Q: The target is a DUF1844 domain-containing protein from a Myxococcales bacterium: MTAPEPSLSDLAEFIAALALAAMGRSPIPGEELPVDRDRAQWLIGLIGKLEASLGPQVDATERQQIVQVLSQLRGLYAKL
The starting binder is a nanobody, numbered sequentially along the chain: QVQLQESGGGVVGPGGSLRLACAFSGRINLAWVVAWFRQTPGEERDFVAAIRFYNNRTSYGDFVEGRFTITRDNAKNTVNLQMNFLKPEDTADYYCAALNPLALDEDGRYWGQGTQVTVSS

Predicted structure:
């Protein structure tokens, strides 16, 4: 019996949450955060580099999760 | 998948105190927010308090006015709501929720079953 390990998609999700916050988004009702476009762009770029660096150690499902997160973030960023 | 269970509700007189606990099982990502909401019959759920897991920053609804404190207990795997100076207006079902900021729709919210708080004269 083994304990679950954090996955690379978990890391990508954490960076994505930071990028969303930099785009002013919060899951807390009524809370608005200051927008920092440069920080958001940089954080999205980090996820892009993570995705580009994925090798055979990462299965197709985890890769697809990271790709989907990245696509969603890029779409949101374009609307800023 | 995460599961949430509230406890600590009950009946108390005005000015009294209660401590609610939200026990969670499964994995909560550090990016998530855990929050308390409350609901009276026929009303929408009101935001009470939230705590961000990665930095423990807290937020409170305006009606709280310093009376409630949300804290995290890593040893017990709980998020707690200390409620002081309770008023009859605080009577409600209190719900714990785990909020995933990445879910841009309703699927990113996990709710407990609720615990009743009654403040009676």
């Amino acid at each position: 019996m083994t304990a679950p390990e954090p996955s690379l998609s978990d890391l990508a999700e954490f960076i994505a949450a930071l990028a969303l916050a930099a785009m002013g988004r919060s899951p807390i009702p009524g809370e608005e955060l200051p927008v920092d476009r440069d920080r958001a762009q940089w954080l999205i770029g980090l996820i892009g580099k993570l995705e580009a660096s994925l090798g055979p150690q990462v299965d197709a499902t985890e890769r697809q999760q990271i790709v989907q997160v990245l696509s969603q973030l890029r779409g949101l960023y374009a609307k800023l | 998948q995460v599961q949430l269970q509230e406890s600590g509700g009950g009946v108390v007189g005005p000015g009294g105190s209660l401590r609610l606990a939200c026990a969670f099982s499964g994995r909560i990502n550090l990016a998530w927010v855990v929050a308390w909401f409350r609901q009276t019959p026929g009303e929408e759920r009101d935001f009470v308090a939230a705590i961000r897991f990665y930095n423990n920053r807290t937020s409170y609804g305006d009606f709280v006015e310093g009376r409630f404190t949300i804290t995290r207990d890593n040893a017990k795997n709980t998020v707690n709501l200390q409620m002081n100076f309770l008023k009859p207006e605080d009577t409600a079902d209190y719900y714990c929720a785990a909020l995933n900021p990445l879910a841009l729709d309703e699927d990113g919210r996990y709710w407990g079953q609720g615990t009743q708080v009654t403040v009676s004269s």
Everything here is computed, the verdicts as much as the structures: a prediction model's interface score, not a laboratory measurement, labels each trial. The first replacement is P to M at position 101, in CDR3. What does it do?

A: The binder's P101 packs against the target's P27. The replacement is predicted to diminish binding, so the starting design remains the incumbent. M101 keeps P27 and adds A17 and L20, while the binder's A31 loses F14. The longer side chain gains greasy contact, so the contacts don't explain the drop.

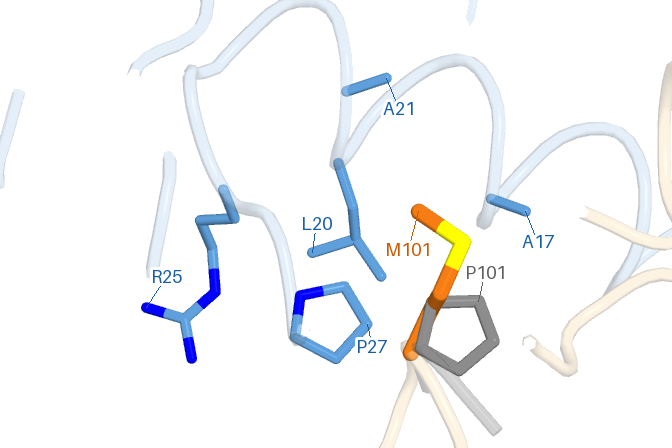
P to M at position 101, with the old side chain gray, the new one orange and target residues including A17, L20 and P27 blue. Throughout, dashed lines are the polar contacts of just the one model drawn; the text follows the consensus of the predictions, so the two can differ.

Q: Next, two CDR3 replacements together: L to T at position 99 and L to K at position 102.

A: L99 packs on the target's P27, and L102 sits against E13, A16 and L20. Together the replacements score far below the incumbent, which stays. T99 still meets P27. K102 forms a salt bridge with E13 but gives up A16 and L20. A likely reason is that a charged lysine suits that greasy patch poorly, though the pair can't be separated.

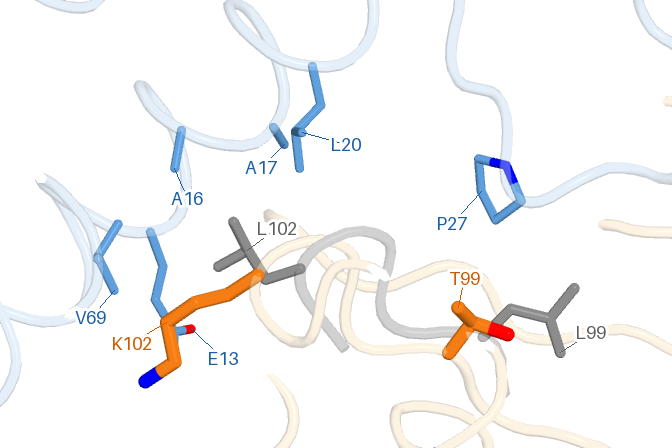
L to T at position 99 and L to K at position 102, near the target's E13, A16, L20 and P27.

Q: What about N to P at position 100, also in CDR3?

A: N100 has no steady contact with the target. This replacement scores above the incumbent and is carried forward. P100 itself only grazes E13, but W32 and P101 now pack there, and L102 gains V69. In exchange, L30 loses F14, Y54 loses L18 and P101 loses P27. Proline stiffens a backbone, which may steady the loop; the mixed contacts don't settle it.

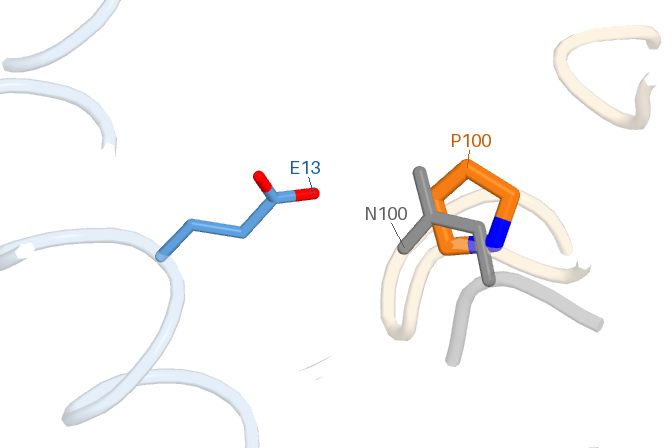
N to P at position 100, with the target's E13.

Q: Then three at once: L to P at position 30 and A to G at position 31, both in CDR1, and P to M at position 101.

A: In the incumbent, L30 only brushes the target's F14, A31 packs on E13 and F14, and P101 on E13 and A17. The trio is predicted to boost binding, and all three are carried forward. P30 now packs on F14, G31 lightly touches F14 and A17, and M101 covers A17, L20, A21 and P27. The long, greasy methionine may suit that patch, yet it did not help alone in the starting design, so the credit stays with the group.

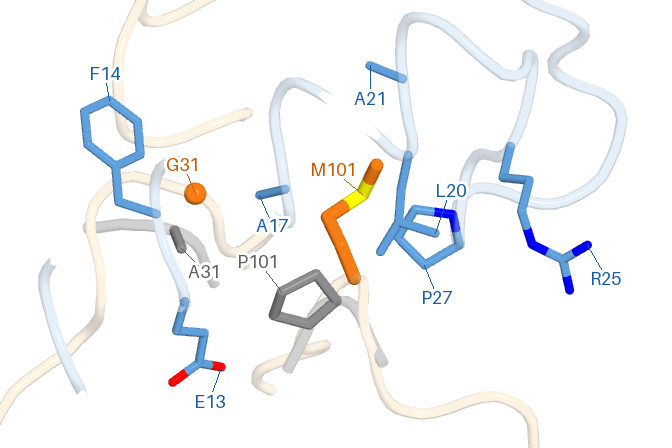
P to M at position 101 and A to G at position 31, near target residues including E13, F14, A17, L20 and A21.

Q: Position 99 again, this time L to F.

A: L99 packs on the target's P27. Phenylalanine scores far below the incumbent, which is kept. F99 still packs on P27, and L104 joins it there, but N29 loses E13, V33 loses P27 and F37 loses P29. The bulky ring may crowd its neighbours.

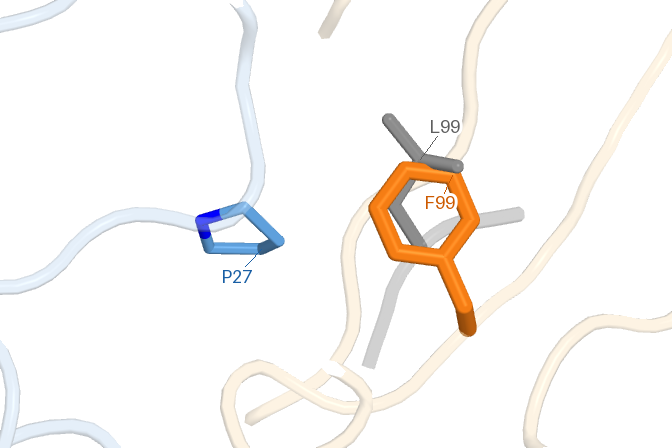
L to F at position 99, beside the target's P27.

Q: And L to I at position 99, together with E to P at position 106, further along CDR3?

A: L99 touches P27, while E106 has no steady target contact. The pair scores level with the incumbent, so nothing is carried forward. I99 holds on to P27 and P106 touches nothing. Isoleucine matches leucine in size and greasiness, which fits the flat result.

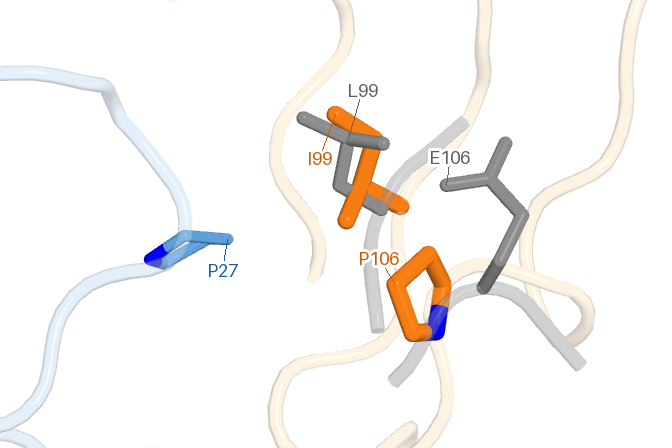
L to I at position 99 and E to P at position 106, with the target's P27.

Q: L to I at position 99 returns, now with V to S at position 33 in CDR1.

A: V33 packs on the target's P27 and I28, and L99 on P27. This pair scores above the incumbent, and both replacements are carried forward. S33 keeps I28 only, while I99 touches both P27 and I28. M101 and L104 reach S26, though F37 loses P29 and L102 loses A16. The smaller serine may leave its neighbours room to settle, but no trial tests it alone.

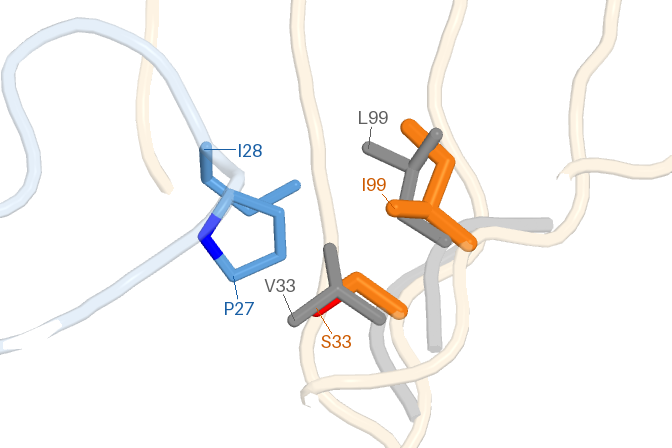
V to S at position 33 and L to I at position 99, near the target's P27 and I28.

Q: Now E to P at position 106 with G to N at position 108, both in CDR3.

A: Neither E106 nor G108 has a steady contact with the target. The outcome is essentially unchanged, and the incumbent stays. The new residues touch nothing either, which fits the neutral result, although L104 loses S26 and P27 in the model.

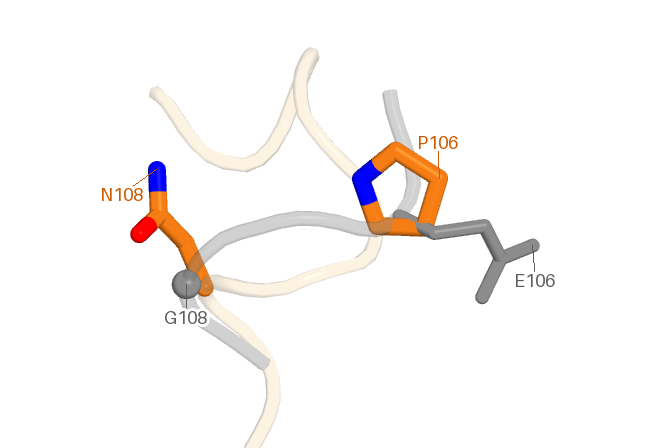
E to P at position 106 and G to N at position 108, with no target residue close enough to be drawn.

Q: N to H at position 29 in CDR1, plus L to I at position 102 in CDR3?

A: The side chain of N29 hydrogen-bonds to the backbone of the target's D10 and packs on E13 and F14. L102 packs on L20, V69 and Q72. The pair is predicted to diminish binding greatly, leaving the incumbent in place. H29 keeps the hydrogen bond and adds packing on D10, while I102 loses Q72. Elsewhere W32 loses E13 and I99 loses I28. Isoleucine's branched shape may fit the pocket less well, but histidine could equally be to blame.

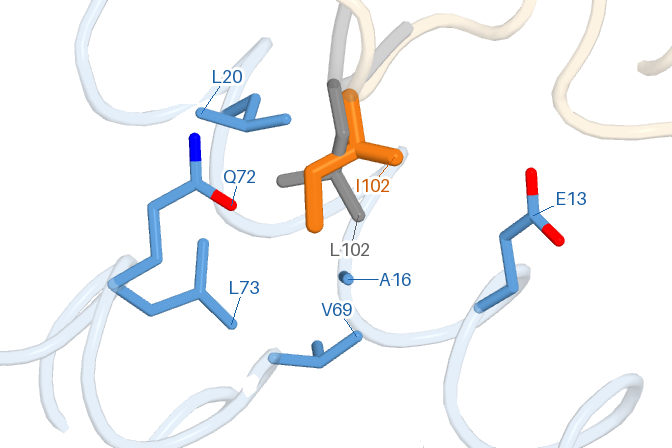
L to I at position 102, near target residues including L20, V69 and Q72.

Q: Three CDR3 replacements: M to S at position 101, L to W at position 102 and L to G at position 104.

A: M101 covers the target's A17, L20, A21 and S26; L102 covers L20, V69 and Q72; L104 packs on R25, S26 and P27. The set scores below the incumbent, which stays. S101 keeps only A17, G104 touches nothing, and W102 swaps V69 for L73. Serine and glycine offer little greasy surface, a plausible cause, though the three are not separated.

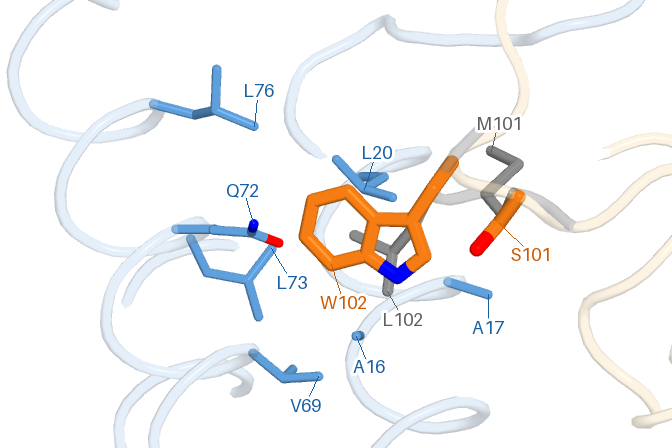
M to S at position 101 and L to W at position 102, near target residues including A17, L20, V69, Q72 and L73.

Q: M to F at position 101, on its own?

A: M101 touches the same four residues, A17, L20, A21 and S26. Phenylalanine is predicted to diminish binding, and the incumbent holds. F101 keeps all four and adds R25 and P27, but I99 loses I28. The rigid ring may cost its neighbour more than the extra contact returns.

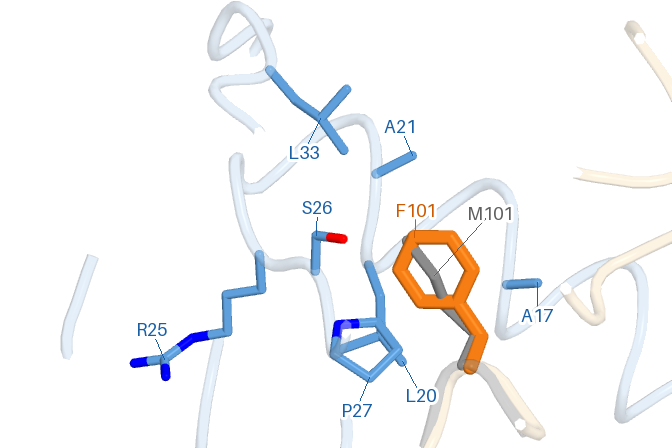
M to F at position 101, near target residues including A17, L20, A21, S26 and P27.

Q: Over to CDR2, with Y to Q at position 54.

A: Y54 packs on the target's F14 and L18. Glutamine scores far below the incumbent, which is retained. Q54 keeps F14 but loses L18; R52 also loses its hydrogen bond to S26, and I99 loses I28. A polar side chain without a ring is probably a poor match for these two greasy residues.

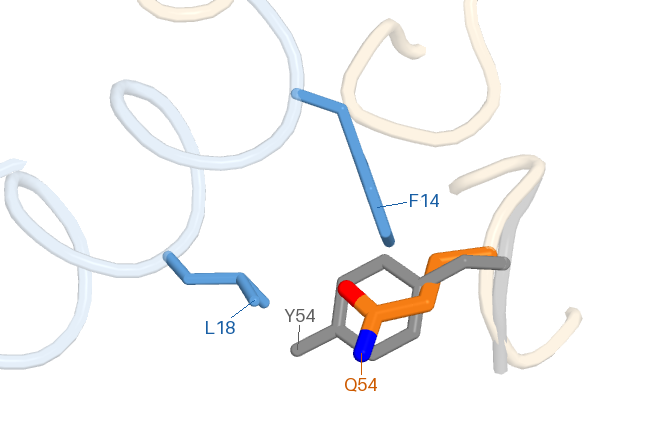
Y to Q at position 54, facing the target's F14 and L18.

Q: Another trio: N to W at position 29, I to M at position 99 and L to D at position 104.

A: N29 bonds to the D10 backbone and packs on E13 and F14, I99 packs on P27 and I28, and L104 on R25, S26 and P27. Together they score far below the incumbent, which stays. The model can't place this variant reliably, so its new contacts can't be read. Tryptophan's bulk and aspartate's charge are both suspects.

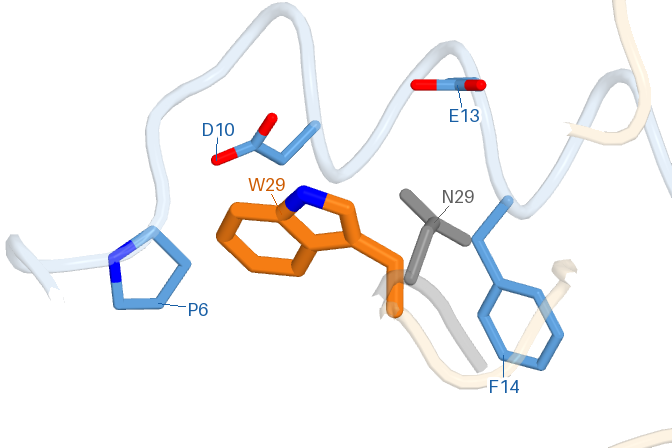
N to W at position 29, the variant laid onto the earlier design's pose, near the target's D10, E13 and F14.

Q: G to A at position 31 with P to S at position 100?

A: Both old residues touch the target only lightly, G31 at F14 and A17, P100 at E13 and P27. The pair falls far below the incumbent, which is kept. A31 grazes E13 and A17, S100 touches nothing steadily, and W32 loses both its hydrogen bond to E13 and its packing there. Serine lacks proline's stiffness, which may matter, but alanine is not ruled out.

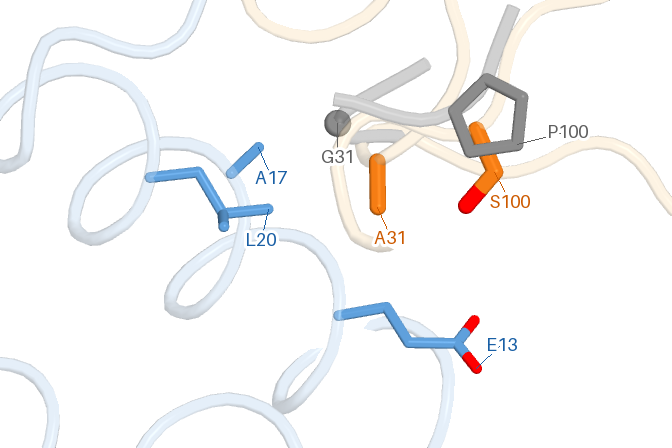
G to A at position 31 and P to S at position 100, the old binder laid onto the new pose, near the target's E13, A17 and L20.

Q: In CDR1, P to I at position 30 and G to W at position 31.

A: P30 packs on the target's F14, and G31 brushes F14 and A17. This pair is predicted to diminish binding severely, so the incumbent stays. No trustworthy placement comes out, hence no new contacts to compare. Tryptophan may simply be too big where glycine sat.

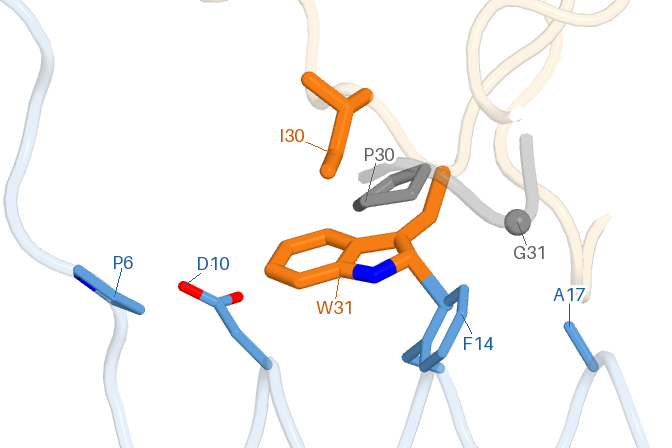
P to I at position 30 and G to W at position 31, near the target's D10, F14 and A17.

Q: P to V at position 30, alone?

A: P30 packs on F14. Valine scores far below the incumbent, which remains. V30 still packs on F14, and N29 gains a hydrogen bond to E13, but W32 loses its packing on E13, and S33 and I99 both lose I28. Since the direct contact survives, proline's stiffness may be what is missed.

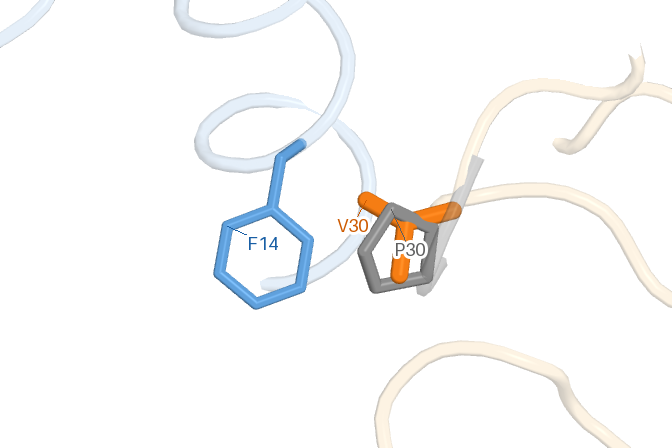
P to V at position 30, against the target's F14.

Q: P to I at position 30, V to I at position 34, also in CDR1, and M to P at position 101.

A: P30 packs on F14, V34 has no steady target contact, and M101 covers A17, L20, A21 and S26. The trio scores below the incumbent, which stays. I30 keeps F14, I34 still touches nothing, and P101 meets only E13 and A17. The shorter proline gives up much greasy contact, a likely but unisolated cause.

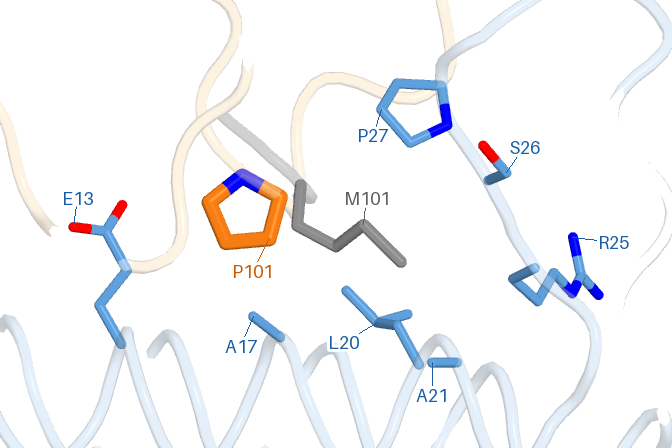
M to P at position 101, near target residues including E13, A17, L20, A21 and S26.

Q: R to H at position 27, P to A at position 30 and G to Y at position 31, all in CDR1?

A: R27 forms a salt bridge with the target's D10, P30 packs on F14, and G31 grazes F14 and A17. The three together score far below the incumbent, which is kept. The variant has no dependable pose. Histidine is mostly uncharged at neutral pH, so a weakened pairing with D10 is one possible reason among three changes.

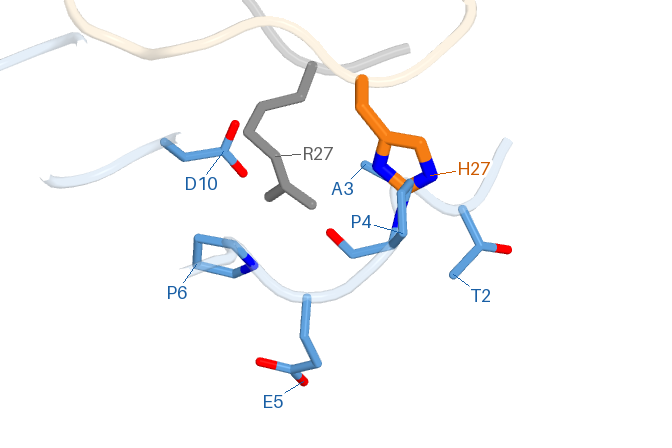
R to H at position 27, the variant laid onto the earlier design's pose, near target residues including P4, E5, P6 and D10.

Q: That is the last trial. Which design stands?

A: The incumbent from the trial of S33 with I99. It carries P30, G31, S33, I99, P100 and M101, and is predicted to bind far better than the starting design: QVQLQESGGGVVGPGGSLRLACAFSGRINPGWSVAWFRQTPGEERDFVAAIRFYNNRTSYGDFVEGRFTITRDNAKNTVNLQMNFLKPEDTADYYCAAIPMLALDEDGRYWGQGTQVTVSS

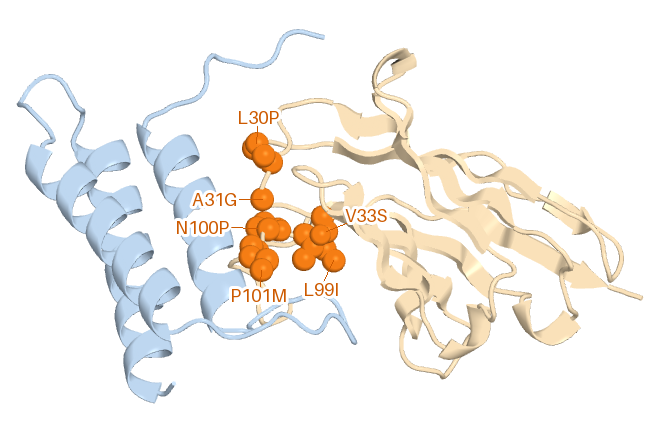
The whole final complex, target pale blue and binder pale orange, with side chains that differ from the start as orange spheres.

Q: What does this target want from a binder?

A: The predictions favor a greasy centre with polar contacts at its edge. In CDR3, L102 covers L20, V69 and Q72; lysine, isoleucine and tryptophan there all came in losing groups. M101 suits A17, L20 and A21, but only in the later background, where phenylalanine alone lost. At 99, a compact aliphatic side chain serves P27 and I28, and phenylalanine is to be avoided. L104 is worth keeping, though glycine and aspartate were tried only in groups.

Y54 should stay aromatic against F14 and L18, since glutamine alone lost heavily. P30 is favored over valine, and P100 over asparagine. Position 31 seems to want something small, though its larger side chains always came with other changes. S33 is favored only as a partner of I99.

At the edge, R27 and R52 pair with the acids D10 and E31, and N29 holds the D10 backbone; keeping them is sensible, though changes at 27 and 29 were never isolated and 52 was never tested. Positions 106 and 108 touch nothing and appear tolerant, so they offer little to gain.